A nanobody interface on the helices of a TerB family protein

A helical methionine stood out in the binding site on the target, a TerB family tellurite resistance protein from Cytophagales. In the starting model, side chains from the first and second complementarity-determining regions (CDRs) of a nanobody gathered around it. Substitutions were tried in succession, each variant being built on the running best and compared with it. All structures and effects described here were computed, and none was confirmed by experiment.

Target sequence: MKFENRDIFEQIGTLFYAIAAEQHVKPLEVAELKMLISRDWLPRNLDQTKSFVSDETHFILTTLDTLQAAETPARAAFNQFVGFYKLHPEVFTSDLTQRILDTARDITRIFRADNPLDNANLVALKALFSPENVNS

Starting nanobody: DVQLQASGGGSVQAGGSLRLSCVASQNINSFVILGWYRQVPGSQRERVALINDRITAYAGSVEGRFTISRDNAKNSIYLQMNNLKPEDSAVYYCRALRNRIYWGQGTQVTVSS

The predicted pose of the binder on its target:
Amino acid sequence: MKFENRDIFEQIGTLFYAIAAEQHVKPLEVAELKMLISRDWLPRNLDQTKSFVSDETHFILTTLDTLQAAETPARAAFNQFVGFYKLHPEVFTSDLTQRILDTARDITRIFRADNPLDNANLVALKALFSPENVNS
Amino acid sequence: DVQLQASGGGSVQAGGSLRLSCVASQNINSFVILGWYRQVPGSQRERVALINDRITAYAGSVEGRFTISRDNAKNSIYLQMNNLKPEDSAVYYCRALRNRIYWGQGTQVTVSS
Repeated sequence: MKFENRDIFEQIGTLFYAIAAEQHVKPLEVAELKMLISRDWLPRNLDQTKSFVSDETHFILTTLDTLQAAETPARAAFNQFVGFYKLHPEVFTSDLTQRILDTARDITRIFRADNPLDNANLVALKALFSPENVNS
Repeated sequence: DVQLQASGGGSVQAGGSLRLSCVASQNINSFVILGWYRQVPGSQRERVALINDRITAYAGSVEGRFTISRDNAKNSIYLQMNNLKPEDSAVYYCRALRNRIYWGQGTQVTVSS
């Protein structure tokens, strides 16, 4: 498994921050976001080997703190992820994009009120990961 | 479906304590996040305390005074509220997250000065 690139997982964290925030994210909202991500993204086998995967989840979680402290606007964070994905789509396997989508849906439900299916960011993200978006 | 029943609200003087309880109709181990929220009239609900299977988190305004806990055998979460202040007065709601969000009905907490 090759998730050694810190930039990839910092961009994933940037995306999750953007989906959680309407404008910016408050400290307890970051804590809730970390709880959600830690349940779904931590390796189950942490004890015997120091897997590269555990560093990757750490990159996601620390990025949330950095963006919250900087009061980064949600739109800027979302556009940063989209730009990175369009330049480097090959580093996002279908398994990784599915994990991202599953987590993004959960974040939308927690943070974006009663109509998560109408969330513009989630719709845009699904379109971004579509094979049609790769072939222009 | 999942039902959440919150109880334990009431009236106390500032400095007093209350313990809120929330009983789920299903096994609480199946939920990703459980928590307590509160709302004053004219404002949005705000997060008070959150718990999962590993850690707890608190709003800064209640940290050190409130403690969230869970009892898996009773399918319950609790909020122990100590050193209550008038600004803690609100309707308190429990919430559980699994495949979607489930809300309990509110329980009123009133703290008089």

Residues were numbered sequentially along each chain, without an antibody numbering scheme. The methionine, target M35, lay against binder I33 in CDR1 and L50, N52 and I55 in CDR2. Salt bridges joined binder framework residue R47 to target E29 and E32, binder D53 to target R39, and binder R95 to target E32. In CDR3, binder L97, N99 and I101 met a second helical patch around target R109 and I110.

The first variant was L50→R + I101→T, and its predicted effect was strongly negative. Binder L50 had nestled among target L28, E32 and M35, while I101 had rested on target R109 and I110. The variant could not be placed reliably on the target. Burying a charge beside leucine and methionine was a plausible cause, although the smaller, more polar threonine may also have contributed.

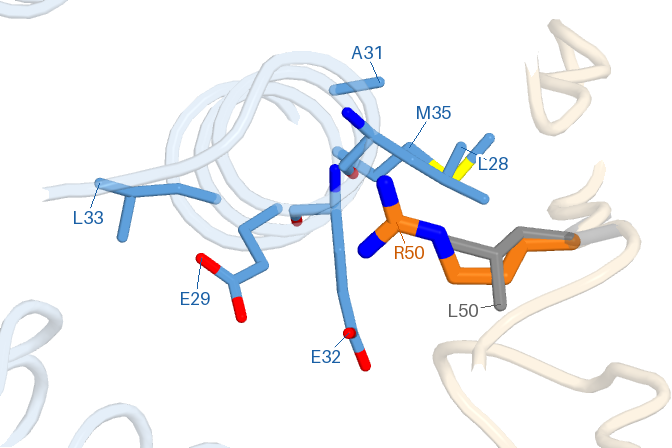
Binder L50→R near target L28, E32 and M35, with the old side chain in gray, the new one in orange and target residues in blue. These views use one predicted model apiece and draw its polar contacts as dashes; a bond that most other predictions lack is treated as absent in the text.

R54→D + A59→S, both in CDR2, had a large negative predicted effect. Binder R54 had made no persistent contact and A59 had only grazed target L28, yet the model no longer settled on a binding orientation. The contacts did not explain this loss.

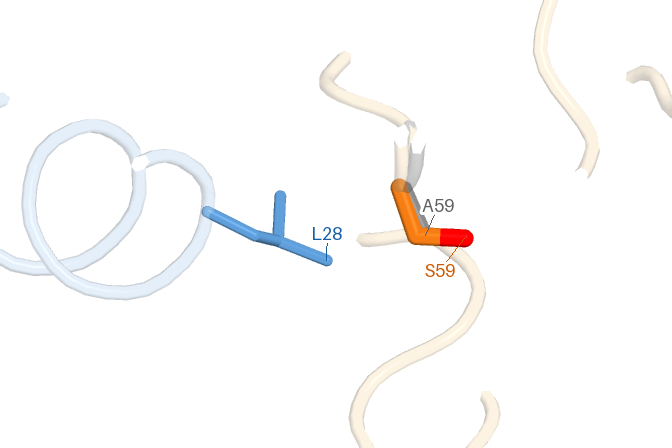
Binder A59→S beside target L28.

For N52→L alone, the predicted effect was negative. The CDR2 asparagine had lain against target M35, and with leucine the position of the nanobody became uncertain. Leucine is ordinarily a good partner for methionine, so the result suggested that the polarity or shape of asparagine mattered, perhaps to the conformation of the loop.

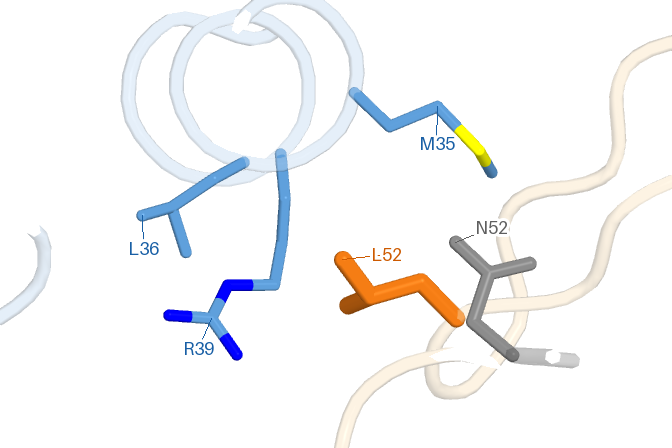
Binder N52→L with target M35, L36 and R39.

T56→S + R100→E gave a positive predicted effect and became the running best. Binder position 56, in CDR2, had no lasting contact with either side chain. Position 100, in CDR3, only brushed target R109 before and after, and binder I101 lost its packing against target I110. Replacing a positive charge with a negative one near R109 may have improved the electrostatics, but the substitutions were not tested separately.

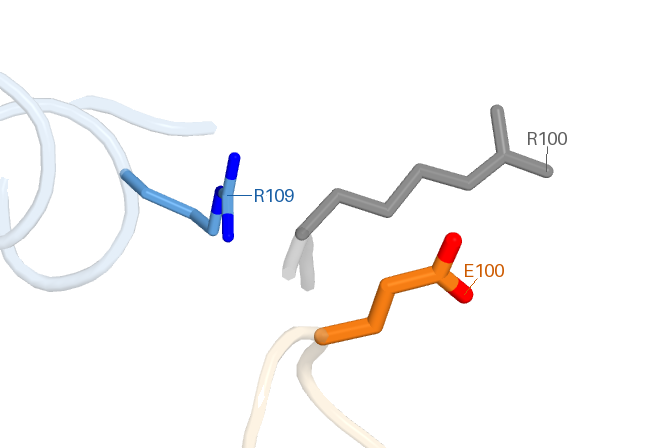
Binder R100→E beside target R109.

When N52→L was repeated on this new background, the predicted effect was strongly negative. Asparagine had still been in contact with target M35, and leucine again left no dependable model of the complex. Agreement across backgrounds strengthened the inference that a hydrophobic neighbour did not make this a hydrophobic position.

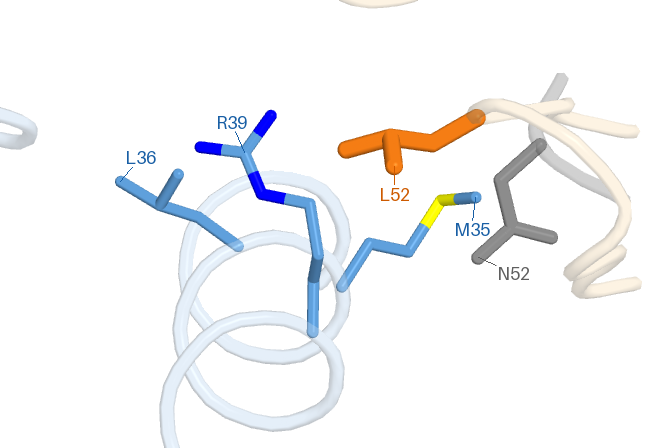
Binder N52→L on the updated background, with target M35, L36 and R39.

The predicted effect of L50→Y + Y58→M was strongly negative. Within CDR2, L50 had fitted against target L28, E32 and M35, whereas Y58 had scarcely reached L28. No well-defined complex was obtained for the variant. An aromatic ring may have been too bulky for the space that leucine occupied, though the loss of Y58 could not be excluded as a cause.

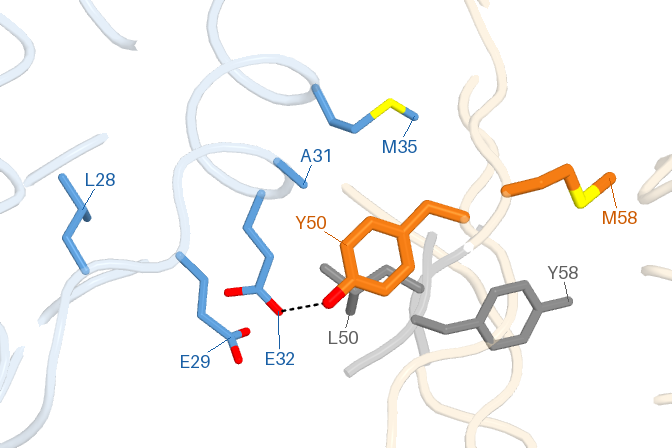
Binder L50→Y + Y58→M with target L28, E32 and M35.

I33→V + R54→K was neutral in its predicted effect, and the running best was retained. Valine, one carbon smaller than isoleucine, preserved the CDR1 packing against target E32 and M35. Lysine kept the positive charge at binder position 54 and gave up only a glancing contact with target Q48. The conservative chemistry of both substitutions probably accounted for their tolerance.

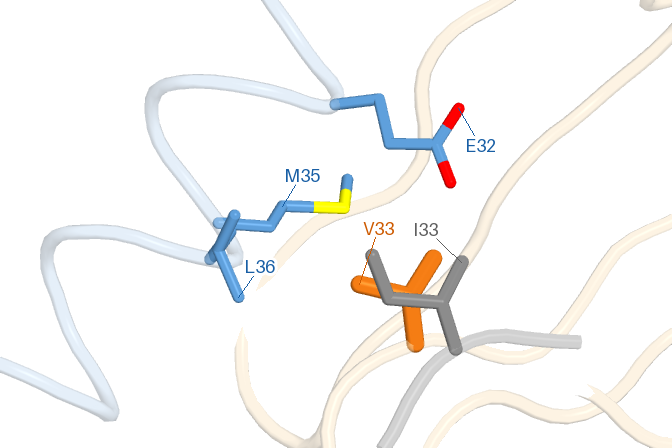
Binder I33→V with target E32, M35 and L36.

With N52→D + R54→Q, the predicted effect was negligible, and neither substitution was kept. Aspartate lay against target M35 as asparagine had, while glutamine lost the faint contact with target Q48. Since aspartate resembles asparagine in size and shape, the result was consistent with a preference for a small polar residue at binder position 52. A positive charge at position 54 appeared dispensable, at least in this pairing.

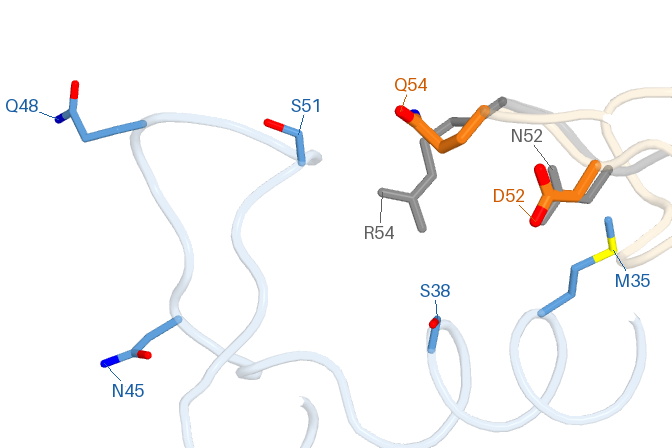
Binder N52→D + R54→Q with target M35, S38, N45, Q48 and S51.

Next came I55→S + L97→F, whose predicted effect was positive, and both substitutions were carried forward. Serine reduced the packing of binder position 55 against target M35 to a light touch. In CDR3, phenylalanine kept the contact that leucine had made with target I110 and extended it to D106. The broader aromatic surface offered a likely explanation, although a contribution from serine remained possible.

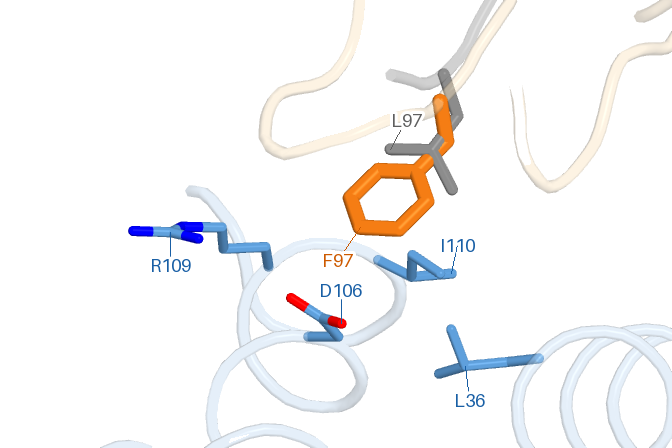
Binder L97→F with target L36, D106, R109 and I110.

A57→G + F97→P produced a large negative predicted effect. Binder A57 had skimmed target L28, A31 and M35, and F97 had covered D106 and I110, but the variant had no trustworthy placement. Proline removes the aromatic ring and restricts the backbone, whereas glycine loosens it, so either CDR3 or CDR2 could have been disturbed.

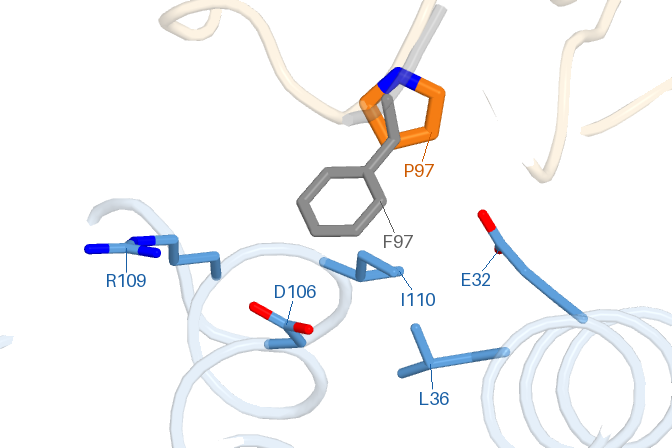
Binder F97→P with target L36, D106, R109 and I110.

The single substitution F97→W had an essentially neutral predicted effect and was not adopted. Tryptophan maintained the contacts with target D106 and I110 and also reached R109, while binder V32 in CDR1 lost its packing against target L36. The site seemed to accommodate a larger ring, with the gain perhaps offset by the loss elsewhere.

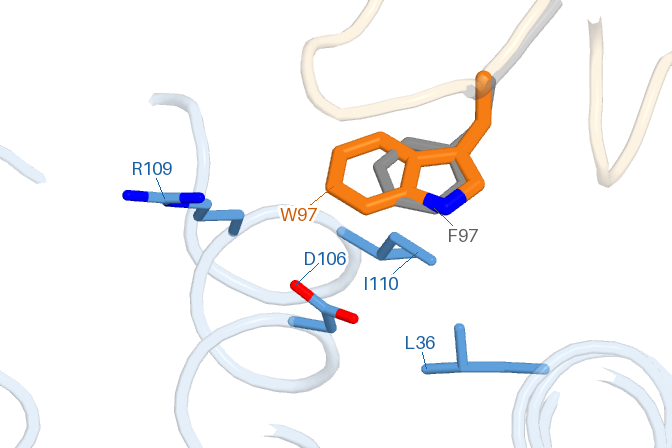
Binder F97→W with target L36, D106, R109 and I110.

For S55→K, the predicted effect was neutral, so serine stayed. Both side chains made only marginal contact with target M35, and the packing of binder V32 against target L36 was again lost. Position 55 probably lay at the rim of the interface, where a long, charged side chain could extend into solvent.

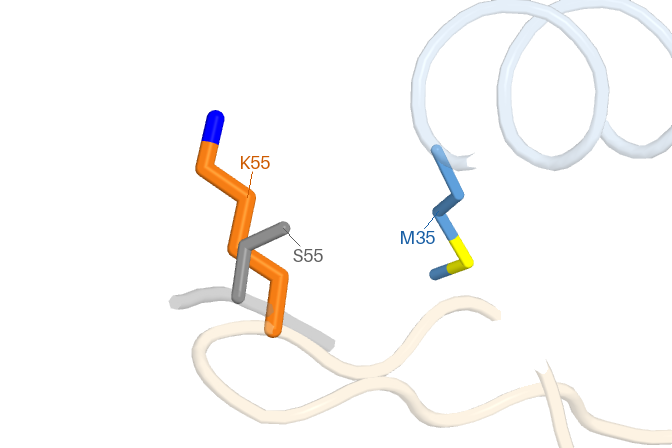
Binder S55→K beside target M35.

N99→G had a positive predicted effect and entered the running best. This CDR3 position formed a backbone hydrogen bond to target R109 both before and after, so the contacts alone did not account for the gain. Glycine can adopt backbone angles that are costly for other residues, and it may have let the loop make the same bond with less strain.

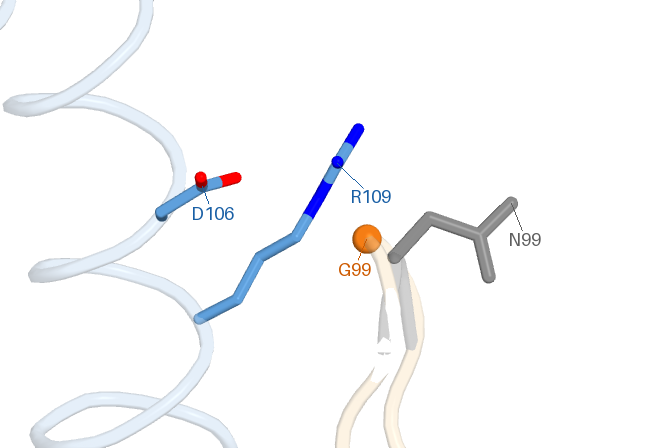
Binder N99→G with target D106 and R109.

Combining L50→D + R95→Y led to a strongly negative predicted effect. Binder L50 had packed against target L28, E32 and M35, and R95 in CDR3 had formed a salt bridge with E32. Without them, the binding orientation was unresolved. The pair removed a positive partner of E32 and introduced a negative charge beside it at the expense of hydrophobic surface, and any of these changes could have been responsible.

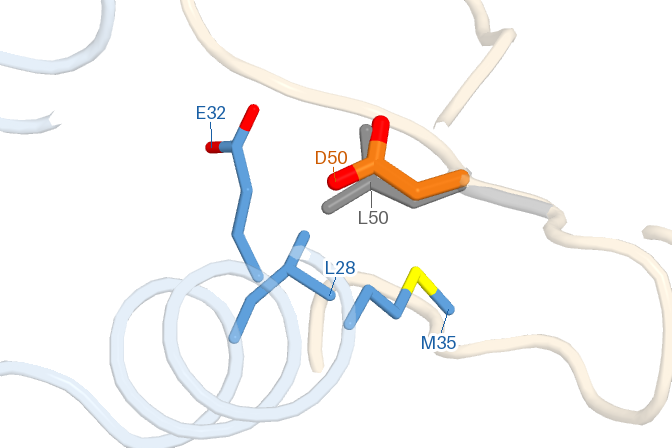
Binder L50→D with target L28, E32 and M35.

In S55→R + A57→F, the predicted effect was large and negative. Arginine, like serine, only grazed target M35. Phenylalanine packed against target A31 in place of the light contacts of alanine with L28, A31 and M35. Elsewhere, binder F97 gained contact with target L36, and binder R54 came up against target R44, bringing like charges together. The bulkier CDR2 may have shifted the nanobody into an arrangement where repulsion outweighed the added packing.

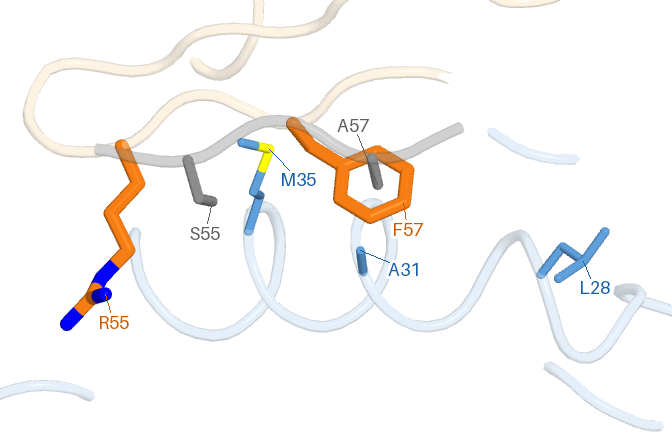
Binder S55→R + A57→F with target L28, A31 and M35.

L50→Y + N52→R was strongly negative in its predicted effect. Both original binder residues had lain against target M35, with L50 also meeting L28 and E32, and the variant could not be positioned with any certainty. Crowding around the methionine was a reasonable inference, though it could not be assigned to either substitution alone.

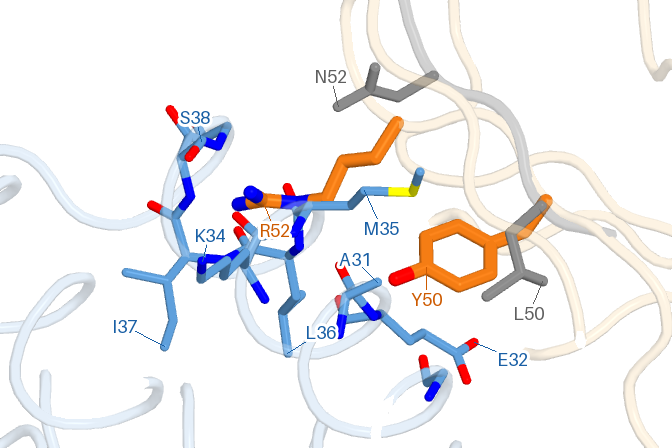
Binder L50→Y + N52→R with target L28, E32, M35, L36 and R39.

The best design overall carried I55→S + T56→S + L97→F + N99→G + R100→E. Relative to the start, the predicted effect was strongly positive, and the interface was modelled with confidence. In this model binder E100 formed a salt bridge with target R109, which it had only brushed when first introduced.

Final nanobody: DVQLQASGGGSVQAGGSLRLSCVASQNINSFVILGWYRQVPGSQRERVALINDRSSAYAGSVEGRFTISRDNAKNSIYLQMNNLKPEDSAVYYCRAFRGEIYWGQGTQVTVSS

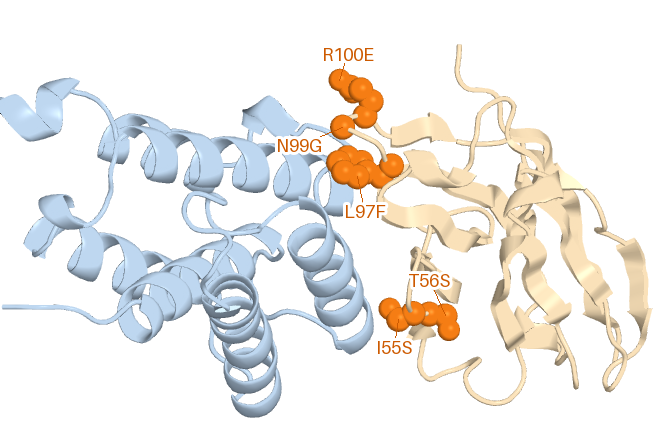
The whole final complex, with the target in pale blue, the binder in pale orange and the side chains that differ from the start as orange spheres.

Taken together, the predictions favored a compact, largely aliphatic surface against target L28, M35 and L36, supplied by binder V32, I33 and L50, with valine tolerated at position 33. Binder position 52 suited a small polar residue, either asparagine or aspartate. Binder R47 and R95 provided positive partners for the acidic patch at target E29 and E32, although R47 was never varied and R95 was changed only in a pair. Against target D106, R109 and I110, the predictions favored a CDR3 with an aromatic residue at 97, glycine at 99 and glutamate at 100, of which only the glycine was shown to help in isolation.

The predictions disfavored leucine at binder position 52 and every variant that placed a charged or aromatic residue at 50, though each of the latter carried a second substitution. Pairs containing proline at 97, glycine or phenylalanine at 57, or aspartate at 54 with serine at 59 also fared poorly. The favored binder thus kept its close fit around target M35 without added bulk and matched the neighbouring charges with opposite ones.